Researcher: A lone phenylalanine stands out in the helical site on our target, a DUF374 domain-containing protein from Pseudomonadota. The binders are a ranked series of nanobody variants, with residues numbered sequentially along each chain, not by an antibody scheme.

The target is: MDELQAIESISASMRRIFEKVLVATDVKGTSGTCIYASILLQQSLDRFGGCETVVRGGDGLSDGGVRDMVGVWHGHYWVEGVTSSGTPFLADISADQFGWPSVVVLPLAEARSRYVPGNDEPCGQAVEDETRRMVQALET

The starting nanobody is: QLQLVESGGGLVQAGGSMRLSCAASGSVSVIIEGWHRQAPGKQRELVAAIFDDAIIYDDSVKGRFTISRDNTKNTVYLQMNSLKVEDTAVYYCARYLAGRGLKTYWGQGTQVTVSS

Co-folded model of the target and the binder:
Amino acid sequence: MDELQAIESISASMRRIFEKVLVATDVKGTSGTCIYASILLQQSLDRFGGCETVVRGGDGLSDGGVRDMVGVWHGHYWVEGVTSSGTPFLADISADQFGWPSVVVLPLAEARSRYVPGNDEPCGQAVEDETRRMVQALET
Amino acid sequence: QLQLVESGGGLVQAGGSMRLSCAASGSVSVIIEGWHRQAPGKQRELVAAIFDDAIIYDDSVKGRFTISRDNTKNTVYLQMNSLKVEDTAVYYCARYLAGRGLKTYWGQGTQVTVSS
Repeated sequence: MDELQAIESISASMRRIFEKVLVATDVKGTSGTCIYASILLQQSLDRFGGCETVVRGGDGLSDGGVRDMVGVWHGHYWVEGVTSSGTPFLADISADQFGWPSVVVLPLAEARSRYVPGNDEPCGQAVEDETRRMVQALET
Repeated sequence: QLQLVESGGGLVQAGGSMRLSCAASGSVSVIIEGWHRQAPGKQRELVAAIFDDAIIYDDSVKGRFTISRDNTKNTVYLQMNSLKVEDTAVYYCARYLAGRGLKTYWGQGTQVTVSS
């Protein structure tokens, strides 16, 4: 309980930082936005939250995804992790596009009514590709 | 581009106080600022981090250390009170910048030695 509150606090801060990045880079579309947000959140929770985290996701079709407020499934990325005390959780800082609060932090079992992870390999490849793109941009 | 310079380290007796400063040069959008430390033979560990509206401390320094920021000087401070021998380490300031990723910039480090 207290650990999830700490994770929620970090996640809320990272949502505000994500919004500042979008404004500063003049990003108009959602292309790559949710995967970028998830990578940023994952790295921040791993570094500052004392937890082990991974980016998960699905395509909203036959390979996982997120359910919106009216029951429609979408492709999406989010963060899952385990607190230092061993509590599994989910965190998502871009859920508002689906009608949920902009910052969602839930025990993992509860989150499964909304979030179903797809196959790890396609998600892992997408995360690796986006992370590499992010690192290359910083080096210039 | 971004350069971080720590100052304020040195020798202090246990129970004493010390303030570290981290001045930054360069124009950057900064999202997280922090202090880390590395004791001999140990991994570098987080001491404190400051976000826009949140502050995180390692449990070993809570109540004794305070991180703060002066945006007009582009400087972050670490006030260390009630110092213990176990606080002896090289202290590094860090800034984490978001653009197309989260990039970490490190200072050169400053030695803090706490004698008993």

Modeller: None of these binders has been made or tested, so every structure and outcome is a prediction.

Researcher: Would the binder mutation A54→G, in CDR2, leave it binding any differently from the start?

Modeller: Yes, it is predicted to bind more weakly. Glycine removes a methyl group and loosens the backbone, but neither version is placed reliably on the target, so contacts cannot explain the drop. The start remains the running best.

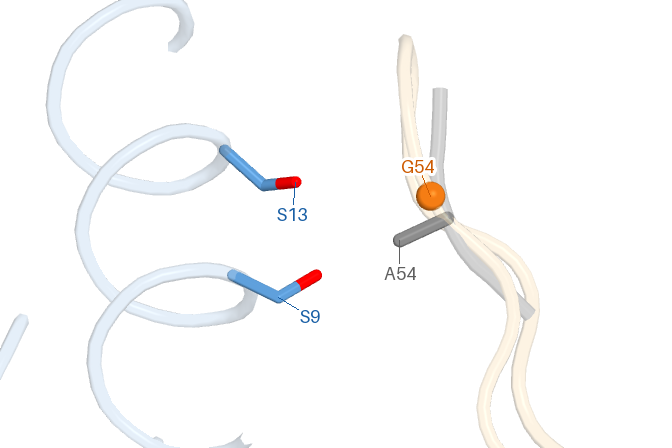
Binder mutation A54→G near target S9 and S13, with the old side chain gray, the new one orange and target residues blue. In every panel, a dashed line is a polar contact in that particular model; the text goes by what most predictions agree on, which may be fewer bonds.

Researcher: Would F51→L/R100→L, in CDR2 and CDR3, strengthen the grip?

Modeller: Yes, predicted binding strengthens greatly, and this becomes the running best. The nanobody now takes a definite position. Its L51 rests against that phenylalanine, target F48, and makes a backbone hydrogen bond to target S13, while its L100 lies against target A137 and L138. Leucine plausibly suits both nonpolar patches, though this round cannot divide the credit.

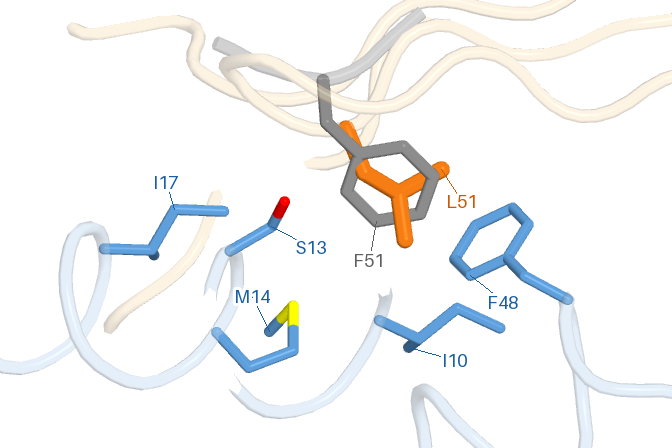
Binder mutation F51→L among target I10, S13, M14, I17 and F48.

Researcher: Would L51→F/L100→R/K103→L help or hurt?

Modeller: Hurt, and badly, in the prediction. Binder F51 touches target S13, M14 and F48 but lacks the backbone hydrogen bond, and neighbouring D52 loses contact with target I17. In CDR3, R100 keeps target L138 but loses A137, while L103 meets L138 as the lysine does. The ring may displace CDR2, but the effects are mixed together. Nothing carries forward.

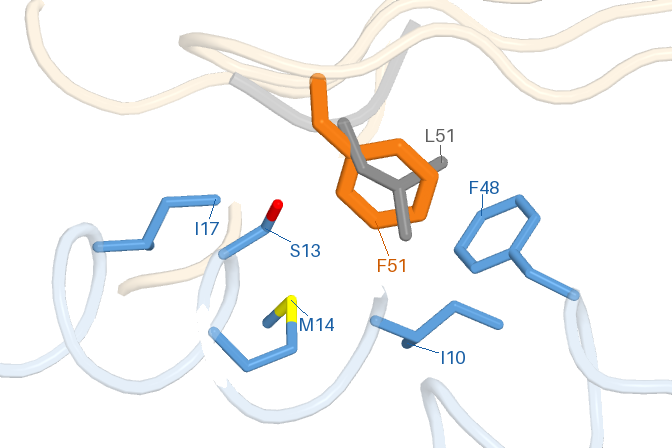
Binder mutation L51→F beside target I10, S13, M14, I17 and F48.

Researcher: Tell me whether L51→F/I56→V, both in CDR2, affects binding.

Modeller: It seems to: computed binding weakens sharply, so the running best stands. There, binder L51 meets target S13 and F48, and I56 leans on target I10. The variant has no dependable placement. A bulkier ring and a shorter valine could each spoil the fit.

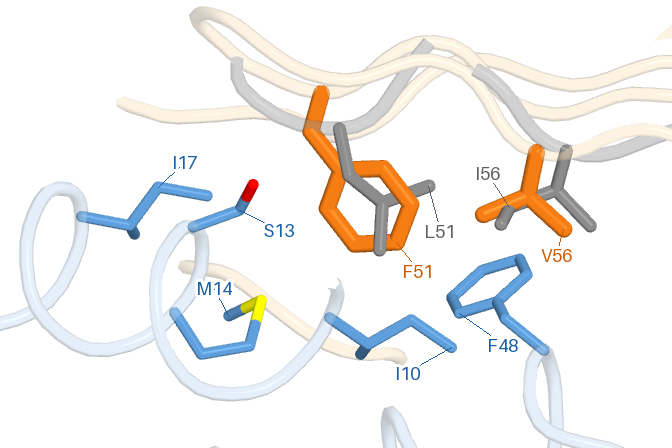
Binder mutations L51→F/I56→V with target I10, S13, M14, I17 and F48.

Researcher: Choose one label for I31→W in CDR1: beneficial, detrimental or neutral.

Modeller: Neutral, as modelled. Binder I31 touches target I17, and tryptophan reaches target K20 as well. The extra surface brings no evident advantage, so I31 stays.

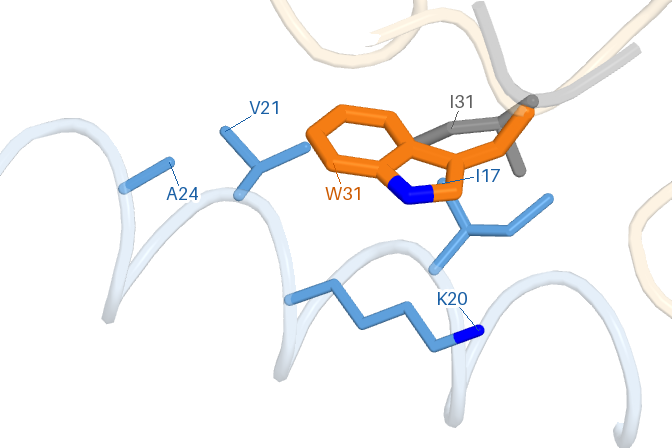
Binder mutation I31→W near target I17, K20, V21 and A24.

Researcher: True or false: L51→F/L100→Y strengthens binding.

Modeller: False; predicted binding gets weaker, and both leucines stay. Binder Y100 preserves the contacts with target A137 and L138. F51 again sits against target S13, M14 and F48 without the backbone hydrogen bond, and binder D52 again leaves target I17. That points toward position 51, without isolating it.

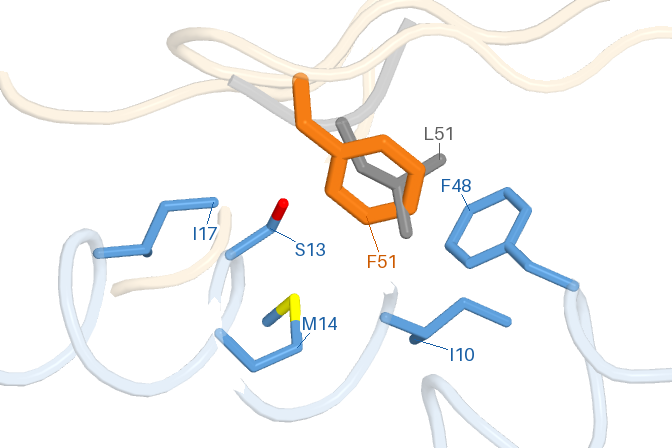
Binder mutation L51→F amid target I10, S13, M14, I17 and F48.

Researcher: Would D52→S/Y96→N/L102→F bind any differently from the running best?

Modeller: Yes, far more weakly by prediction, so none is kept. In the running best, CDR2's D52 forms salt bridges with target R16 and K20 and touches I17. In CDR3, Y96 meets target F48, while L102 nestles against target L40, Q43 and S44 and makes a backbone hydrogen bond to R47. The variant cannot be positioned with confidence. Losing the charge, losing the ring at 96 or crowding position 102 could each contribute.

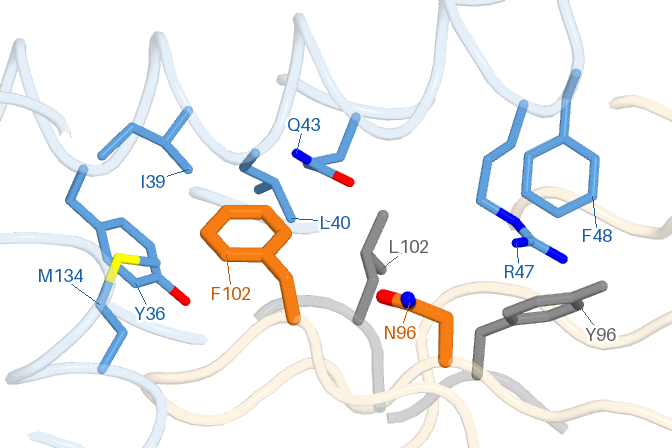
Binder mutations Y96→N/L102→F with target Y36, I39, L40, Q43, R47, F48 and M134.

Researcher: Would L51→E alone strengthen the grip?

Modeller: No, it greatly weakens the predicted grip, and L51 stays. No trustworthy arrangement of the complex remains. Leucine lies against target F48, near the nonpolar M14 and I17, and burying a carboxylate there would probably cost it its water with little in return.

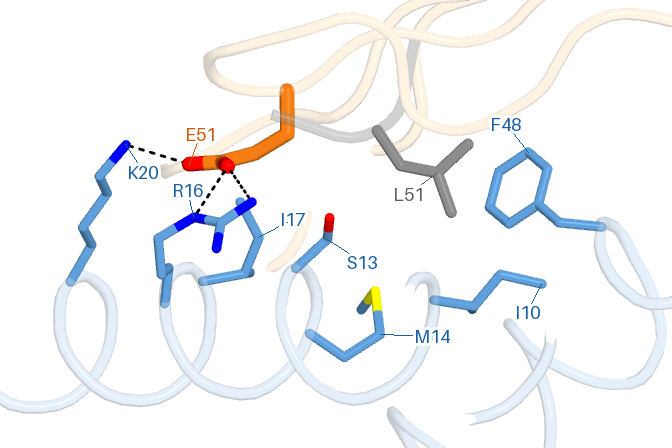
Binder mutation L51→E with target I10, S13, M14, R16, I17, K20 and F48.

Researcher: Would L100→A help or hurt?

Modeller: Help, according to the prediction, and it becomes the running best. Alanine keeps target L138 and gives up A137, while binder K103 gains a salt bridge with target E139. The smaller side chain may let CDR3 settle where those charges can pair.

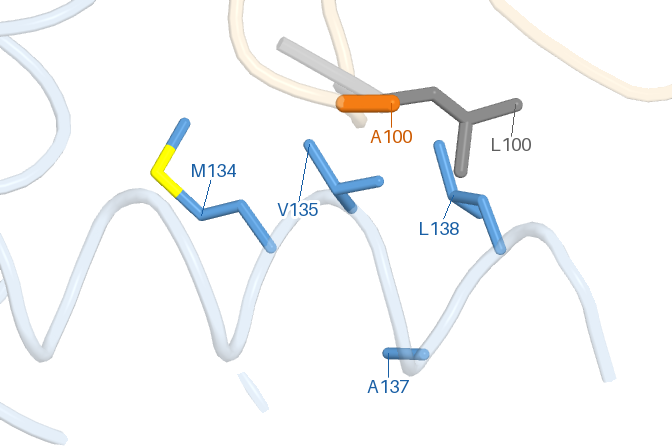
Binder mutation L100→A near target M134, V135, A137 and L138.

Researcher: Tell me whether V30→D/L51→F/A100→L affects binding.

Modeller: It seems to: modelled binding weakens greatly, and the running best holds. In CDR1, V30 touches target K20 and V21, whereas aspartate keeps only K20. F51 adds target I10 but loses the backbone hydrogen bond to S13, and L100 still meets target L138. Binder A98 gains target L40, but binder D52 leaves I17 and K103 loses its bridge to E139. Leucine at 100 already ranks below alanine, while the shares of the other mutations are unclear.

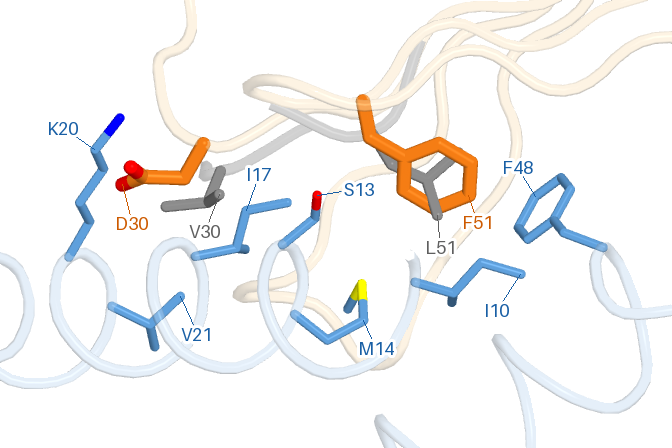
Binder mutations V30→D/L51→F with target I10, S13, M14, I17, K20, V21 and F48.

Researcher: Is D52→Q beneficial, detrimental or neutral?

Modeller: Detrimental, as computed, so D52 stays. Glutamine still touches target I17, but a hydrogen bond to K20 replaces the salt bridges with target R16 and K20. Binder A54 gains a backbone hydrogen bond to target S13, and binder K103 loses its pairing with E139. This basic patch appears to prefer a negative charge to a neutral amide.

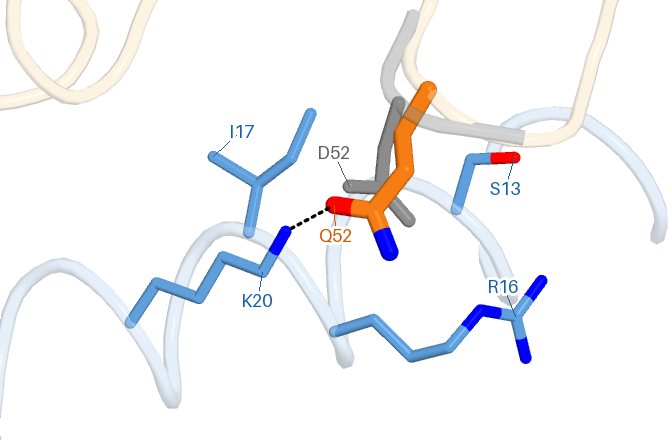
Binder mutation D52→Q beside target S13, R16, I17 and K20.

Researcher: True or false: I32→L/Y96→S strengthens binding.

Modeller: False; binding is predicted to get much weaker, and neither is kept. In the running best, CDR1's I32 fits against target M14, I17 and F48, and binder Y96 against target R47 and F48. The variant finds no convincing position. Reshaping one side chain and shrinking the other may leave F48 poorly covered, though either could dominate.

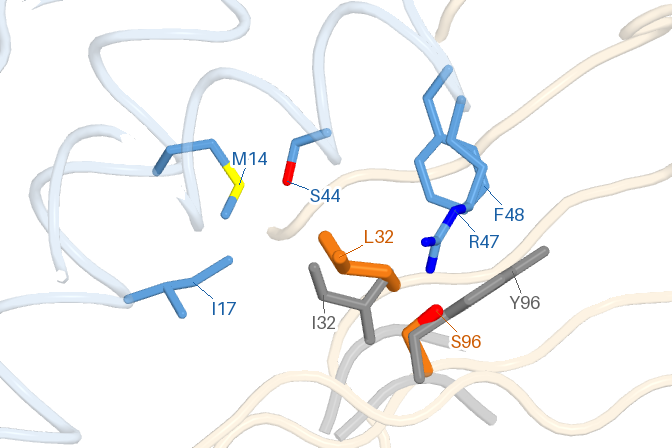
Binder mutations I32→L/Y96→S with target M14, I17, S44, R47 and F48.

Researcher: Would A54→L/G99→V/G101→M bind any differently from the running best?

Modeller: Yes, more strongly in the prediction, and all three carry forward. Binder A54 only grazes target S9 and S13, whereas leucine settles against them and I10. In CDR3, V99 trades glycine's backbone hydrogen bond to target Y36 for contact with V21 and L138. G101 just brushes target Q43 and M134, but methionine reaches Y36, I39, M134 and V135. Larger nonpolar side chains seem to fill unused space, although the gain belongs to the set.

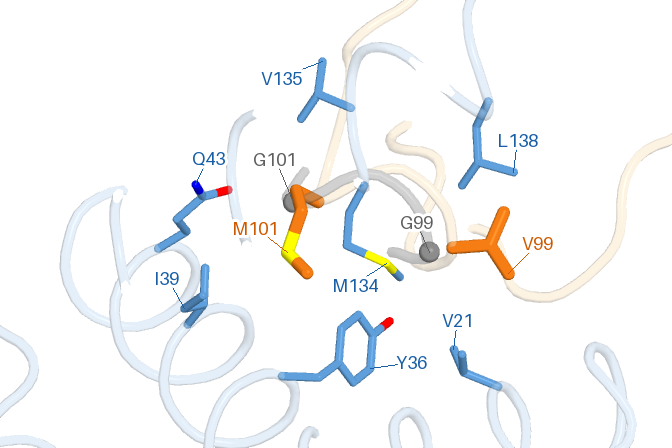
Binder mutations G99→V/G101→M among target V21, Y36, I39, Q43, M134, V135 and L138.

Researcher: Would L102→I strengthen the grip?

Modeller: No, the modelled grip is far weaker, so L102 stays. Isoleucine retains target Q43 and the backbone hydrogen bond to R47, but exchanges packing against L40, S44 and R47 for T131 and V135. Binder A100 gains target M134, yet V99 loses target V21, and M101 loses target Y36 and I39. The two side chains are the same size, so branching nearer the backbone probably shifts the loop.

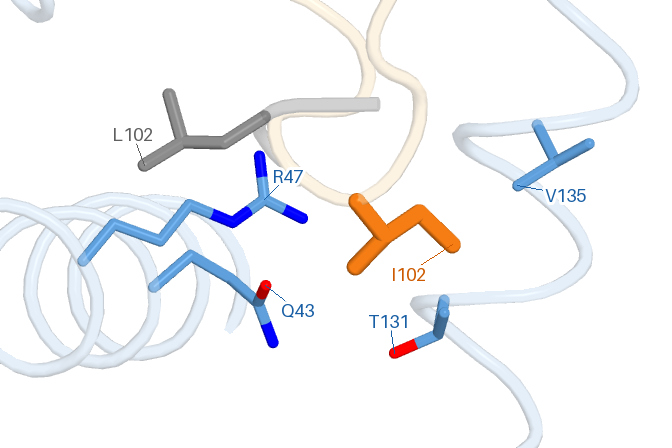
Binder mutation L102→I near target Q43, R47, T131 and V135, with the old binder laid onto the new pose.

Researcher: Would L51→F/D53→G help or hurt?

Modeller: Hurt, by a large predicted margin, and neither is kept. F51 touches target S13, M14 and F48 but again lacks the backbone hydrogen bond. CDR2's D53 hydrogen-bonds to target S13 and forms a salt bridge with R16, while glycine makes no lasting contact. Farther away, binder V30, M101 and L102 lose their packing against target V21, Y36 and R47 respectively, suggesting that a disturbance in CDR2 spreads across the interface.

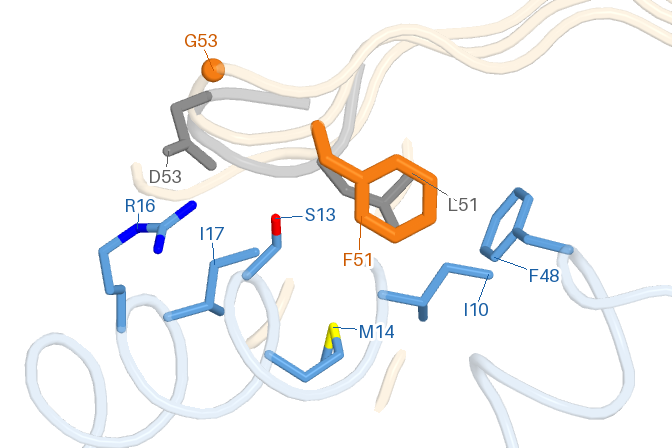
Binder mutations L51→F/D53→G with target I10, S13, M14, R16, I17 and F48.

Researcher: Which variant ranks best overall?

Modeller: The one carrying F51→L/A54→L/G99→V/R100→A/G101→M. It is predicted to bind far better than the start, with a confidently modelled interface.

Its sequence is: QLQLVESGGGLVQAGGSMRLSCAASGSVSVIIEGWHRQAPGKQRELVAAILDDLIIYDDSVKGRFTISRDNTKNTVYLQMNSLKVEDTAVYYCARYLAVAMLKTYWGQGTQVTVSS

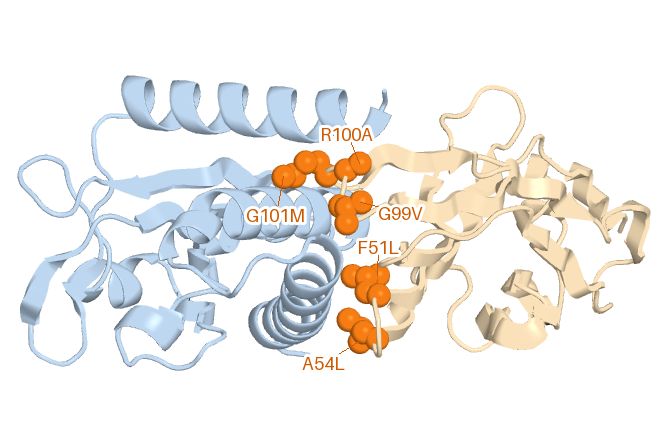
The whole final complex, with the target pale blue, the binder pale orange and side chains that differ from the start as orange spheres.

Researcher: What does this target want from a binder?

Modeller: The predictions favor nonpolar cover around target F48, supplied by binder I32, framework L46, A49, L51 and Y96. Beside it they favor acidic side chains: binder D52 pairs with target R16 and K20, and D53 with R16, though only D52 is varied alone.

In CDR3 they favor leucine at 102, against target L40, Q43, S44 and R47, and alanine over leucine at 100, which accompanies the salt bridge from binder K103 to target E139. As a group, the nonpolar L54, V99 and M101 are preferred to the small residues they replace.

They argue against glutamate at binder position 51, a neutral amide at 52, isoleucine at 102 and, in the starting design, glycine at 54. Every variant that restores phenylalanine at 51 also ranks lower, though always alongside other mutations. Bulk alone is not enough, since tryptophan at 31 touches more of the target for no predicted gain.